# Designing a helical minibinder against a bacterial 3D domain

A phenylalanine on one of the target's loops is the landmark of this site. It sits beside an asparagine and an arginine, on a surface that continues across several strands to a helix. The target is a bacterial 3D domain-containing protein, possibly just one domain of it, and the binder is a helical design of 64 residues.

Target sequence: MYVTSTGYNSEVGQTDDSPFITADGTHVFDGLVAANFLPMGTKIVFPDNFPGKVFTVHDRMNKRFSSRVDIWFPEHDQAIQWGKRTVRIQILGS

Starting binder: RRVLMSEDDRNFVRESIRKGTLRNARLALIDYADPNGIASAAEILQMSKSDLAAFLEREVLRVQ

Folding the sequences together gives this model.
Amino acid sequence: MYVTSTGYNSEVGQTDDSPFITADGTHVFDGLVAANFLPMGTKIVFPDNFPGKVFTVHDRMNKRFSSRVDIWFPEHDQAIQWGKRTVRIQILGS
Amino acid sequence: RRVLMSEDDRNFVRESIRKGTLRNARLALIDYADPNGIASAAEILQMSKSDLAAFLEREVLRVQ
């Protein structure tokens, strides 16, 4: 399926009061995705952009961003370079 | 023809900037500005709090 994606990073003022702690209480990590339309713990792959890398949903977005993903990057410049892209995702299920 | 940012969206961005939740402000502005050729997502992602406030004020006034 194709979804809108953006990038984010844990900087003071970009997120709420806990920029390094996700909505489900885990610490941020490379492979973290924020999304509202997927259950916490859902594993996804971006086969065209990050082949072979499994991402996991552990964070949420504001409720008005209900049908997109936000990819966490270790560096702010990585998030800027990612920008906003329509990406293909594969949801890893059973 | 002009695409207008809704009052709800303007208020959301203004409140997000005031609170310092800039990720929310940037996302809403990107959804408005990028499709209309006003600013790219990369440009908005680089904006400081004051740049976002100035951008919102300029674009809100311009579309009235």

Nothing here comes from a binding experiment: the structures and outcomes are all computed predictions.

That landmark is the target's Phe65. The binder's first helix lies against its loop, the second crosses the strands near the target's Tyr8 and Lys84, and the third meets the target's Ile80. Every substitution below is in the binder, and each variant is compared with the baseline, meaning the best design up to that point.

## The second helix across the strands

R23F is predicted to be damaging. In the baseline, the binder's Arg23 rests against the target's Tyr8 and forms a salt bridge with Asp70, while its main chain hydrogen-bonds to that of the target's Gln14. Phenylalanine could in principle lie against a tyrosine, but it offers the Asp70 carboxylate no hydrogen bond, which may be the problem. The variant has no reliable docked structure, and Arg23 stays.

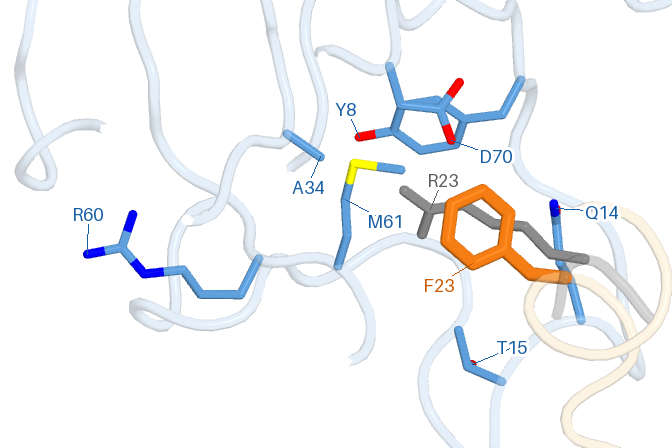
R23F, with the old side chain in gray, the new one in orange and target residues, including Tyr8, Gln14 and Asp70, in blue. Only one of the repeated predictions is pictured each time, with dashes for its possible hydrogen bonds; only those that persist from model to model count as bonds in the text.

With N24D, predicted affinity is essentially unchanged. Asn24, next along the second helix, only grazes the target's Asn62 and Phe65. Aspartate lies against Asn62 and hydrogen-bonds to it. An exposed hydrogen bond often gains little because it replaces one with water, and this one does not earn the substitution a place in the baseline.

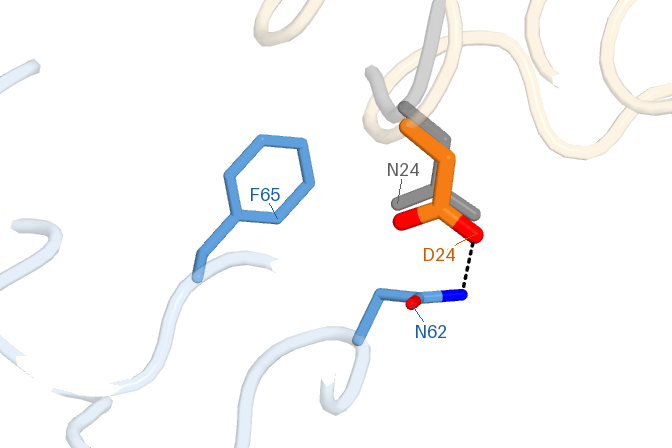
N24D beside the target's Asn62 and Phe65.

Combining R26Q and D31Y makes predicted binding much weaker. At this stage the binder's Arg26 just brushes the target's Gln14, whereas Asp31 forms salt bridges with the target's Arg68 and Lys84. Tyrosine removes that negative charge and adds a bulky ring, and the model can no longer place the binder with confidence. D31Y is the natural suspect, but this variant cannot separate the two substitutions. Both are dropped.

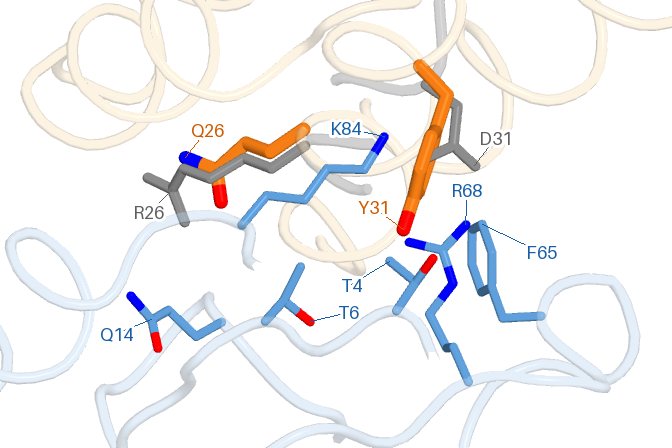
R26Q and D31Y laid onto the baseline pose, near the target's Gln14, Arg68 and Lys84.

## The flanking helices and the center between them

L45A is predicted to be tolerated, with no real gain or loss. Leu45 belongs to the binder's third helix and leans on the target's Ile80. Alanine still reaches Ile80, so the rest of the leucine side chain appears to add little. The baseline keeps leucine.

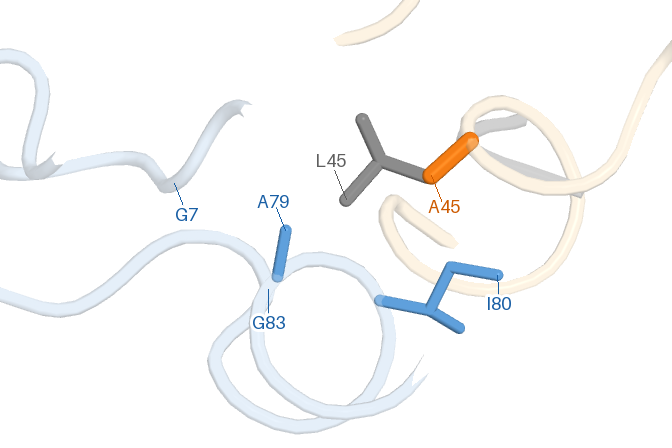
L45A near the target's Ala79, Ile80 and Gly83.

When F12R and A42H are made together, predicted affinity decreases sharply. Phe12, on the binder's first helix, nestles against the target's Asn62, Arg64 and Phe65, and Ala42, on the third, sits against Ile80. Arginine would trade an aromatic surface for a positive charge beside Arg64, while histidine might crowd Ile80. Either could explain why no convincing complex forms, and neither is kept.

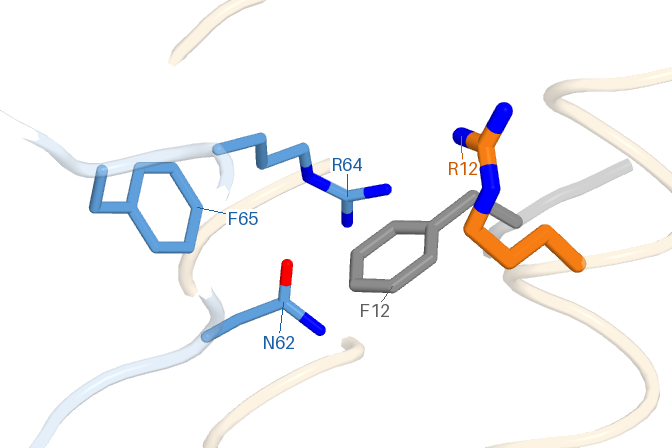
F12R with the target's Asn62, Arg64 and Phe65.

The pair R23K and L27E, both in the central helix, gives weaker predicted binding. Lysine keeps the charge of the binder's Arg23 but lacks the flat, branched end that suits Tyr8 and Asp70 on the target. Glutamate puts a charge where the binder's Leu27 covers the target's Thr6 and Phe65. The variant's placement is uncertain and the loss cannot be assigned to either substitution, so the baseline stands.

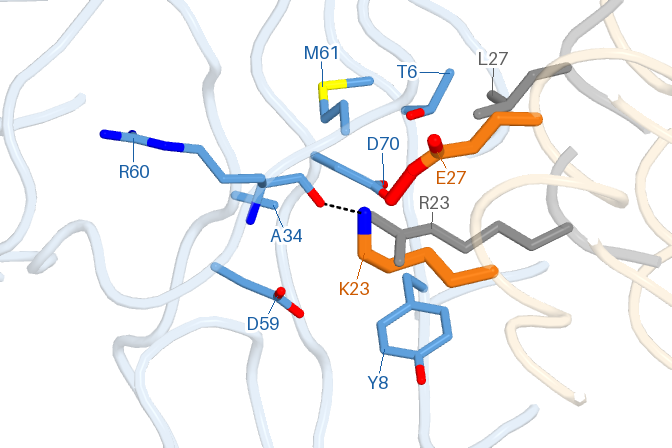
R23K and L27E, with target residues including Thr6, Tyr8 and Asp70.

Back on the third helix, L45M leaves predicted affinity about where it was. The longer, more flexible methionine keeps the contact with the target's Ile80 and extends to Ala79. Covering this extra surface brings no evident benefit, and methionine is not adopted.

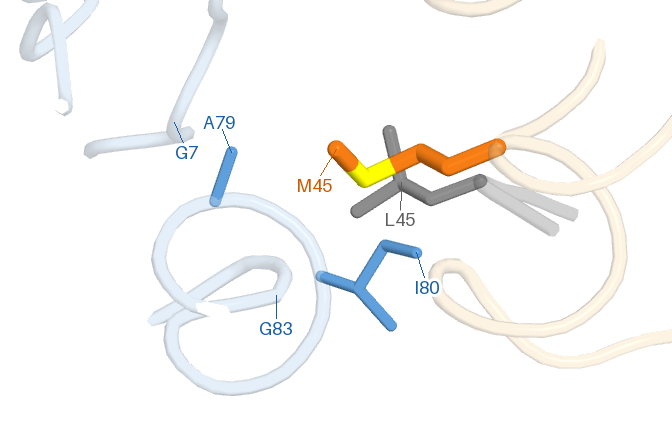
L45M alongside the target's Ala79 and Ile80.

L45P is also predicted to be tolerated. Proline still touches the target's Ile80, although the binder's Ala41 loses its contact with the target's Gly83. Proline often disrupts helices, so a neutral result suggests that little depends on the exact geometry here. Leucine remains, with alanine, methionine and proline all looking roughly equivalent to it.

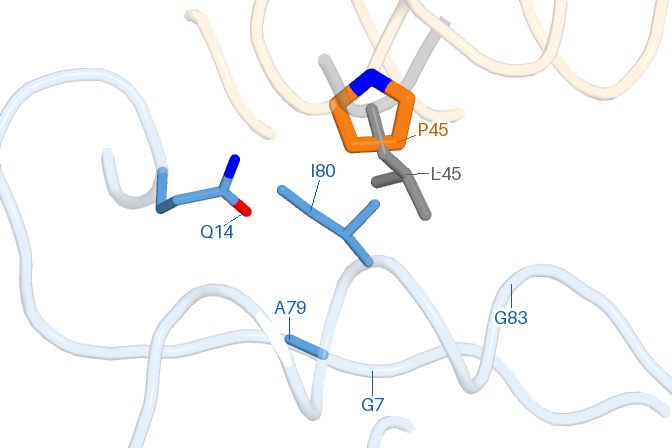
L45P near the target's Ala79, Ile80 and Gly83.

## Around the target's Tyr8 and Phe65

R23Q is predicted to be advantageous. Like arginine, glutamine lies against the target's Tyr8. It exchanges the salt bridge to Asp70 for a hydrogen bond, and it hydrogen-bonds to the backbone of the target's Gly7, while the main-chain link to Gln14 disappears.

Taken with the phenylalanine result, this suggests that position 23 needs well-placed hydrogen-bonding groups more than a positive charge. A compact amide can apparently satisfy both the strand and the carboxylate. R23Q enters the baseline.

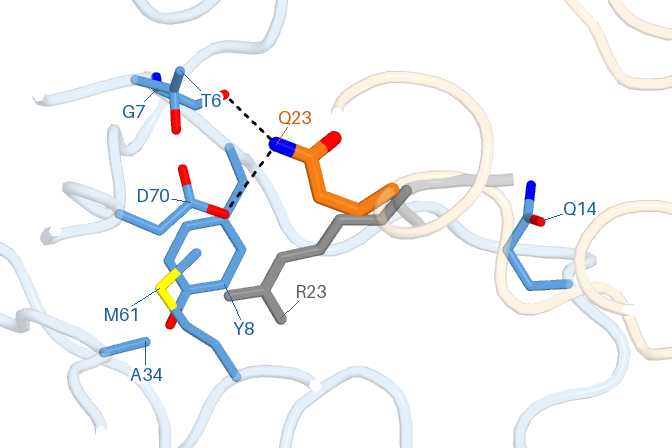
R23Q among the target's Gly7, Tyr8, Gln14 and Asp70.

On this new baseline, N24D again makes no appreciable difference to predicted binding. Where asparagine skims the target's Asn62 and Phe65, aspartate settles against Asn62, this time without the hydrogen bond. The closer contact seems to be worth little, and the substitution is set aside.

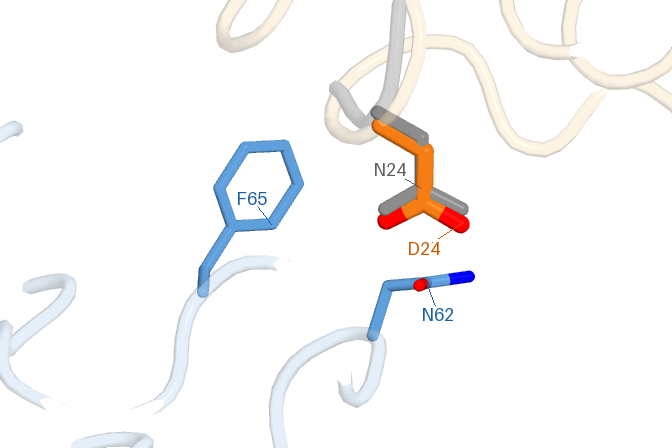
N24D in the Gln23 background, with the target's Asn62 and Phe65.

For K19R, predicted affinity holds steady. Lys19, on the binder's first helix, has only a glancing contact with the target's Thr15, and arginine makes no lasting contact at all. This is what one would expect from swapping similar residues at the rim of an interface. Lysine stays.

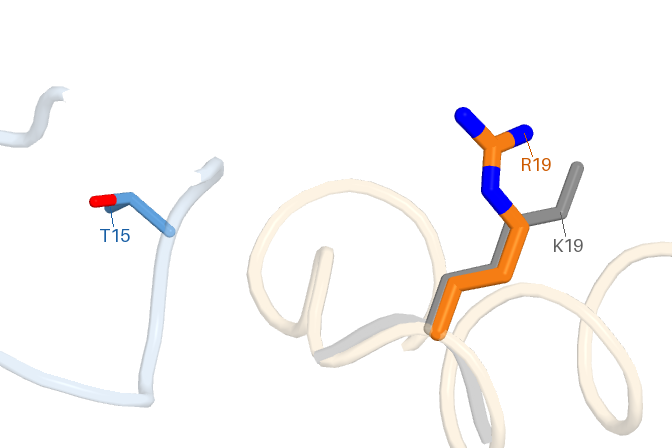
K19R near the target's Thr15.

L27E on its own is predicted to be severely damaging. The binder's Leu27 provides a nonpolar surface for the target's Thr6 and Phe65, and with glutamate there the model finds no dependable binding arrangement. Burying a carboxylate means stripping away its water, a cost that the phenylalanine ring is unlikely to repay. This shows that L27E can do harm alone, and it leaves the effect of R23K in the earlier pair unresolved. Leucine is retained.

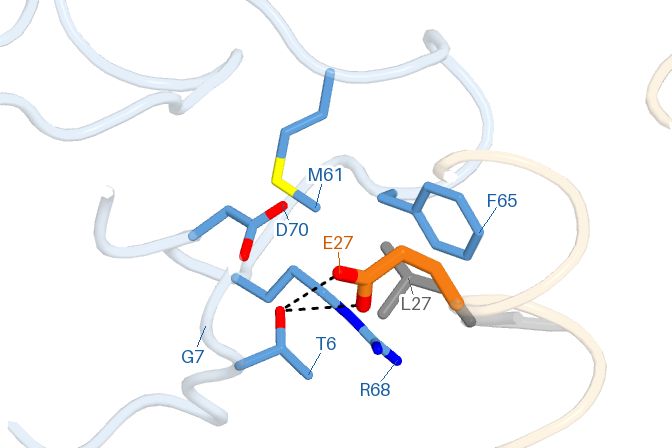
L27E with target residues including Thr6, Phe65 and Asp70.

Predicted affinity decreases with R26Y. The role of the binder's Arg26 has changed: in the baseline carrying Gln23, it forms a salt bridge with Glu11 on a target loop. Tyrosine cannot supply the complementary charge, which plausibly explains the loss, though the variant docks too uncertainly to show what the ring does. Arg26 is kept. A residue that looks peripheral in one design can take on a job after a nearby substitution.

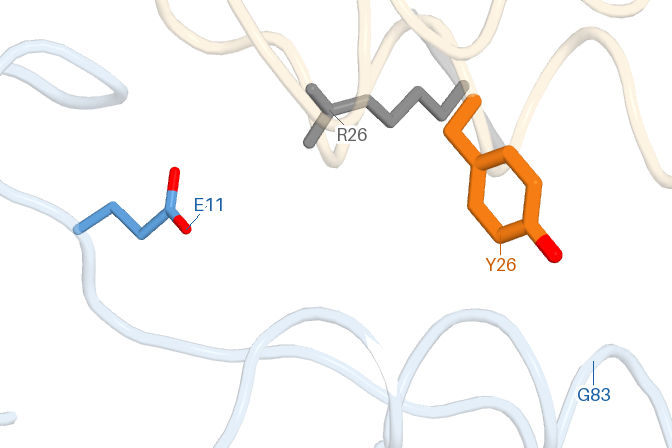
R26Y with the target's Glu11 and Gly83.

## Around the target's Lys84 and Ile80

A28P together with A41S yields far weaker predicted binding. The binder's Ala28 hardly reaches the target's Phe65, but it lies within the second helix, where proline would remove a backbone hydrogen bond and could bend the segment carrying Leu27 and Asp31. Ala41, on the third helix, fits against the target's Gly83 and Lys84, where a serine hydroxyl may be unwelcome. No trustworthy complex emerges to distinguish these explanations, and both alanines stay.

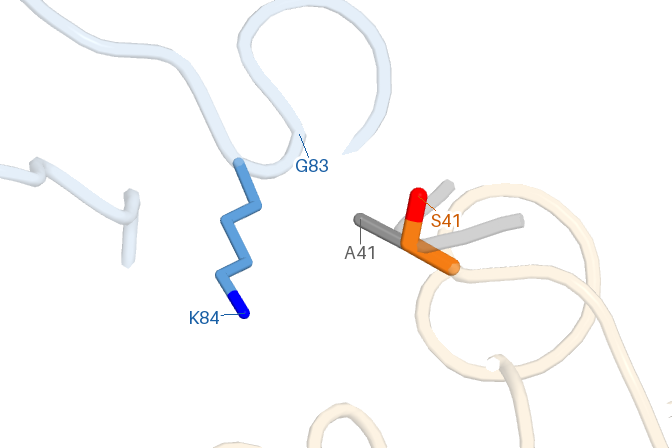
A41S against the target's Gly83 and Lys84.

With P35L, predicted affinity increases greatly. Neither proline nor leucine at this position in the second helix makes a persistent contact with the target. The new interaction appears next door, where the binder's Asp34 gains a salt bridge with the target's Lys84.

Replacing proline restores a backbone NH and frees the local geometry, so the helix may be better able to present Asp34. That is an inference, since the contacts of residue 35 do not explain the gain. P35L joins the baseline.

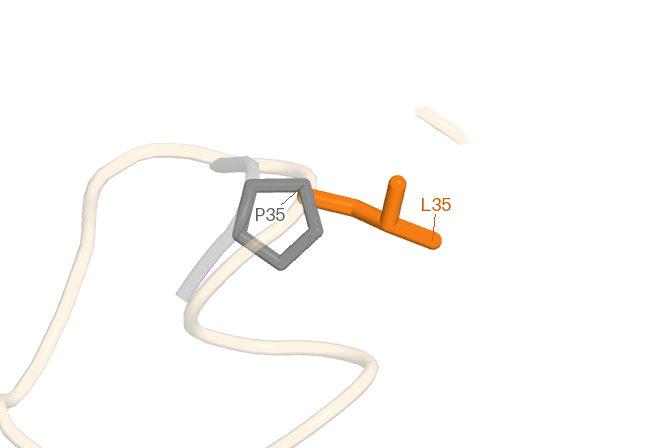
P35L, with no target residue close enough to be drawn.

N24D combined with Q46R gives stronger predicted binding. The binder's Asp24 again rests on the target's Asn62, which asparagine only grazed. On the third helix, Arg46 lies against the target's Ile80 as glutamine did, presumably using the nonpolar stem of its side chain.

These contacts offer no clear reason for the improvement. N24D was neutral on earlier baselines, which hints at Q46R, but Q46R is never tested alone and the background has changed. Both substitutions are carried forward, and the credit belongs to the pair.

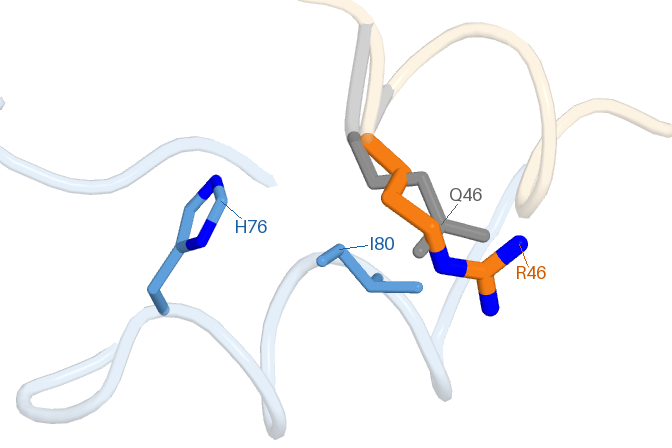
Q46R beside the target's His76 and Ile80.

D31N causes a large decrease in predicted affinity. Asparagine is almost the same size and shape as aspartate, but it cannot form the salt bridges that the binder's Asp31 makes with the target's Arg68 and Lys84. The variant has no well-defined position on the target. So conservative a substitution points to the negative charge itself as the requirement, which also fits the earlier variant containing D31Y. Asp31 stays.

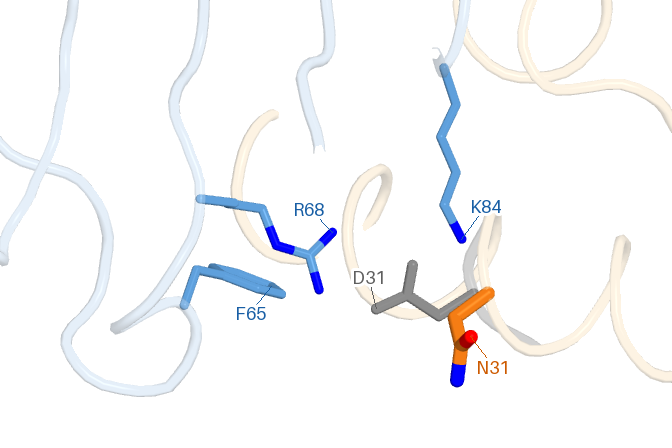
D31N laid onto the baseline pose, with the target's Phe65, Arg68 and Lys84.

R26L with R46Y is predicted to be highly damaging. Leucine gives up the salt bridge between the binder's Arg26 and the target's Glu11, and tyrosine puts a rigid ring where Arg46 lies along the target's Ile80. The model cannot settle on a complex. Losing the Glu11 pairing would be consistent with R26Y, but the share due to each substitution is unknown, and neither is kept.

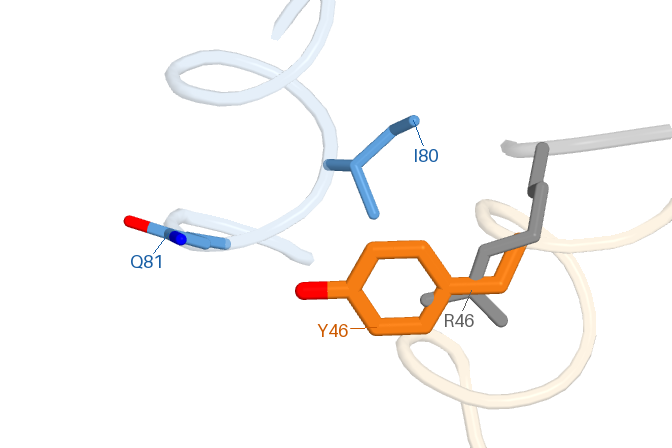
R46Y laid onto the baseline pose, near the target's Ile80 and Gln81.

## The whole interface

The best design overall carries R23Q, N24D, P35L and Q46R. Its predicted binding is far stronger than that of the starting design, and its interface is modelled with confidence.

Final binder: RRVLMSEDDRNFVRESIRKGTLQDARLALIDYADLNGIASAAEILRMSKSDLAAFLEREVLRVQ

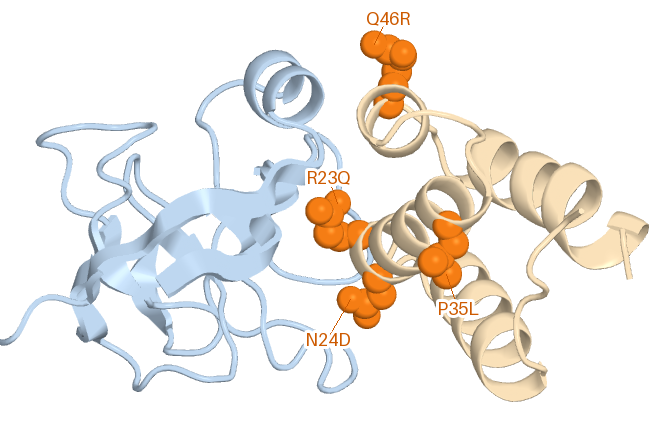
The final complex, with the target in pale blue, the binder in pale orange and the side chains that differ from the start as orange spheres.

The predictions favor a binder whose second helix matches the chemistry of the target's strands and nearby loops. They favor glutamine at binder position 23 for the target's Gly7, Tyr8 and Asp70, and a nonpolar leucine at 27 over Thr6 and Phe65. Charges around these should be complementary: arginine at 26 for the target's Glu11, aspartate at 31 for Arg68 and Lys84, and aspartate at 34 for Lys84. Leucine is strongly preferred to proline at 35, apparently for an indirect reason.

On the flanks, the favored design keeps its Phe12 against the target's Phe65 loop, its Asp9 paired with the target's Arg64, and small alanines at 41 and 42 facing Gly83 and Ile80. These positions are either untested or changed only in pairs, so the evidence is less direct. Asp24 and Arg46 are favored together, while binder positions 19 and 45 accept the substitutions tried.

The predictions argue against an aromatic ring at 23, a carboxylate at 27, and removing the charge at 26 or 31. Proline within the second helix also looks best avoided.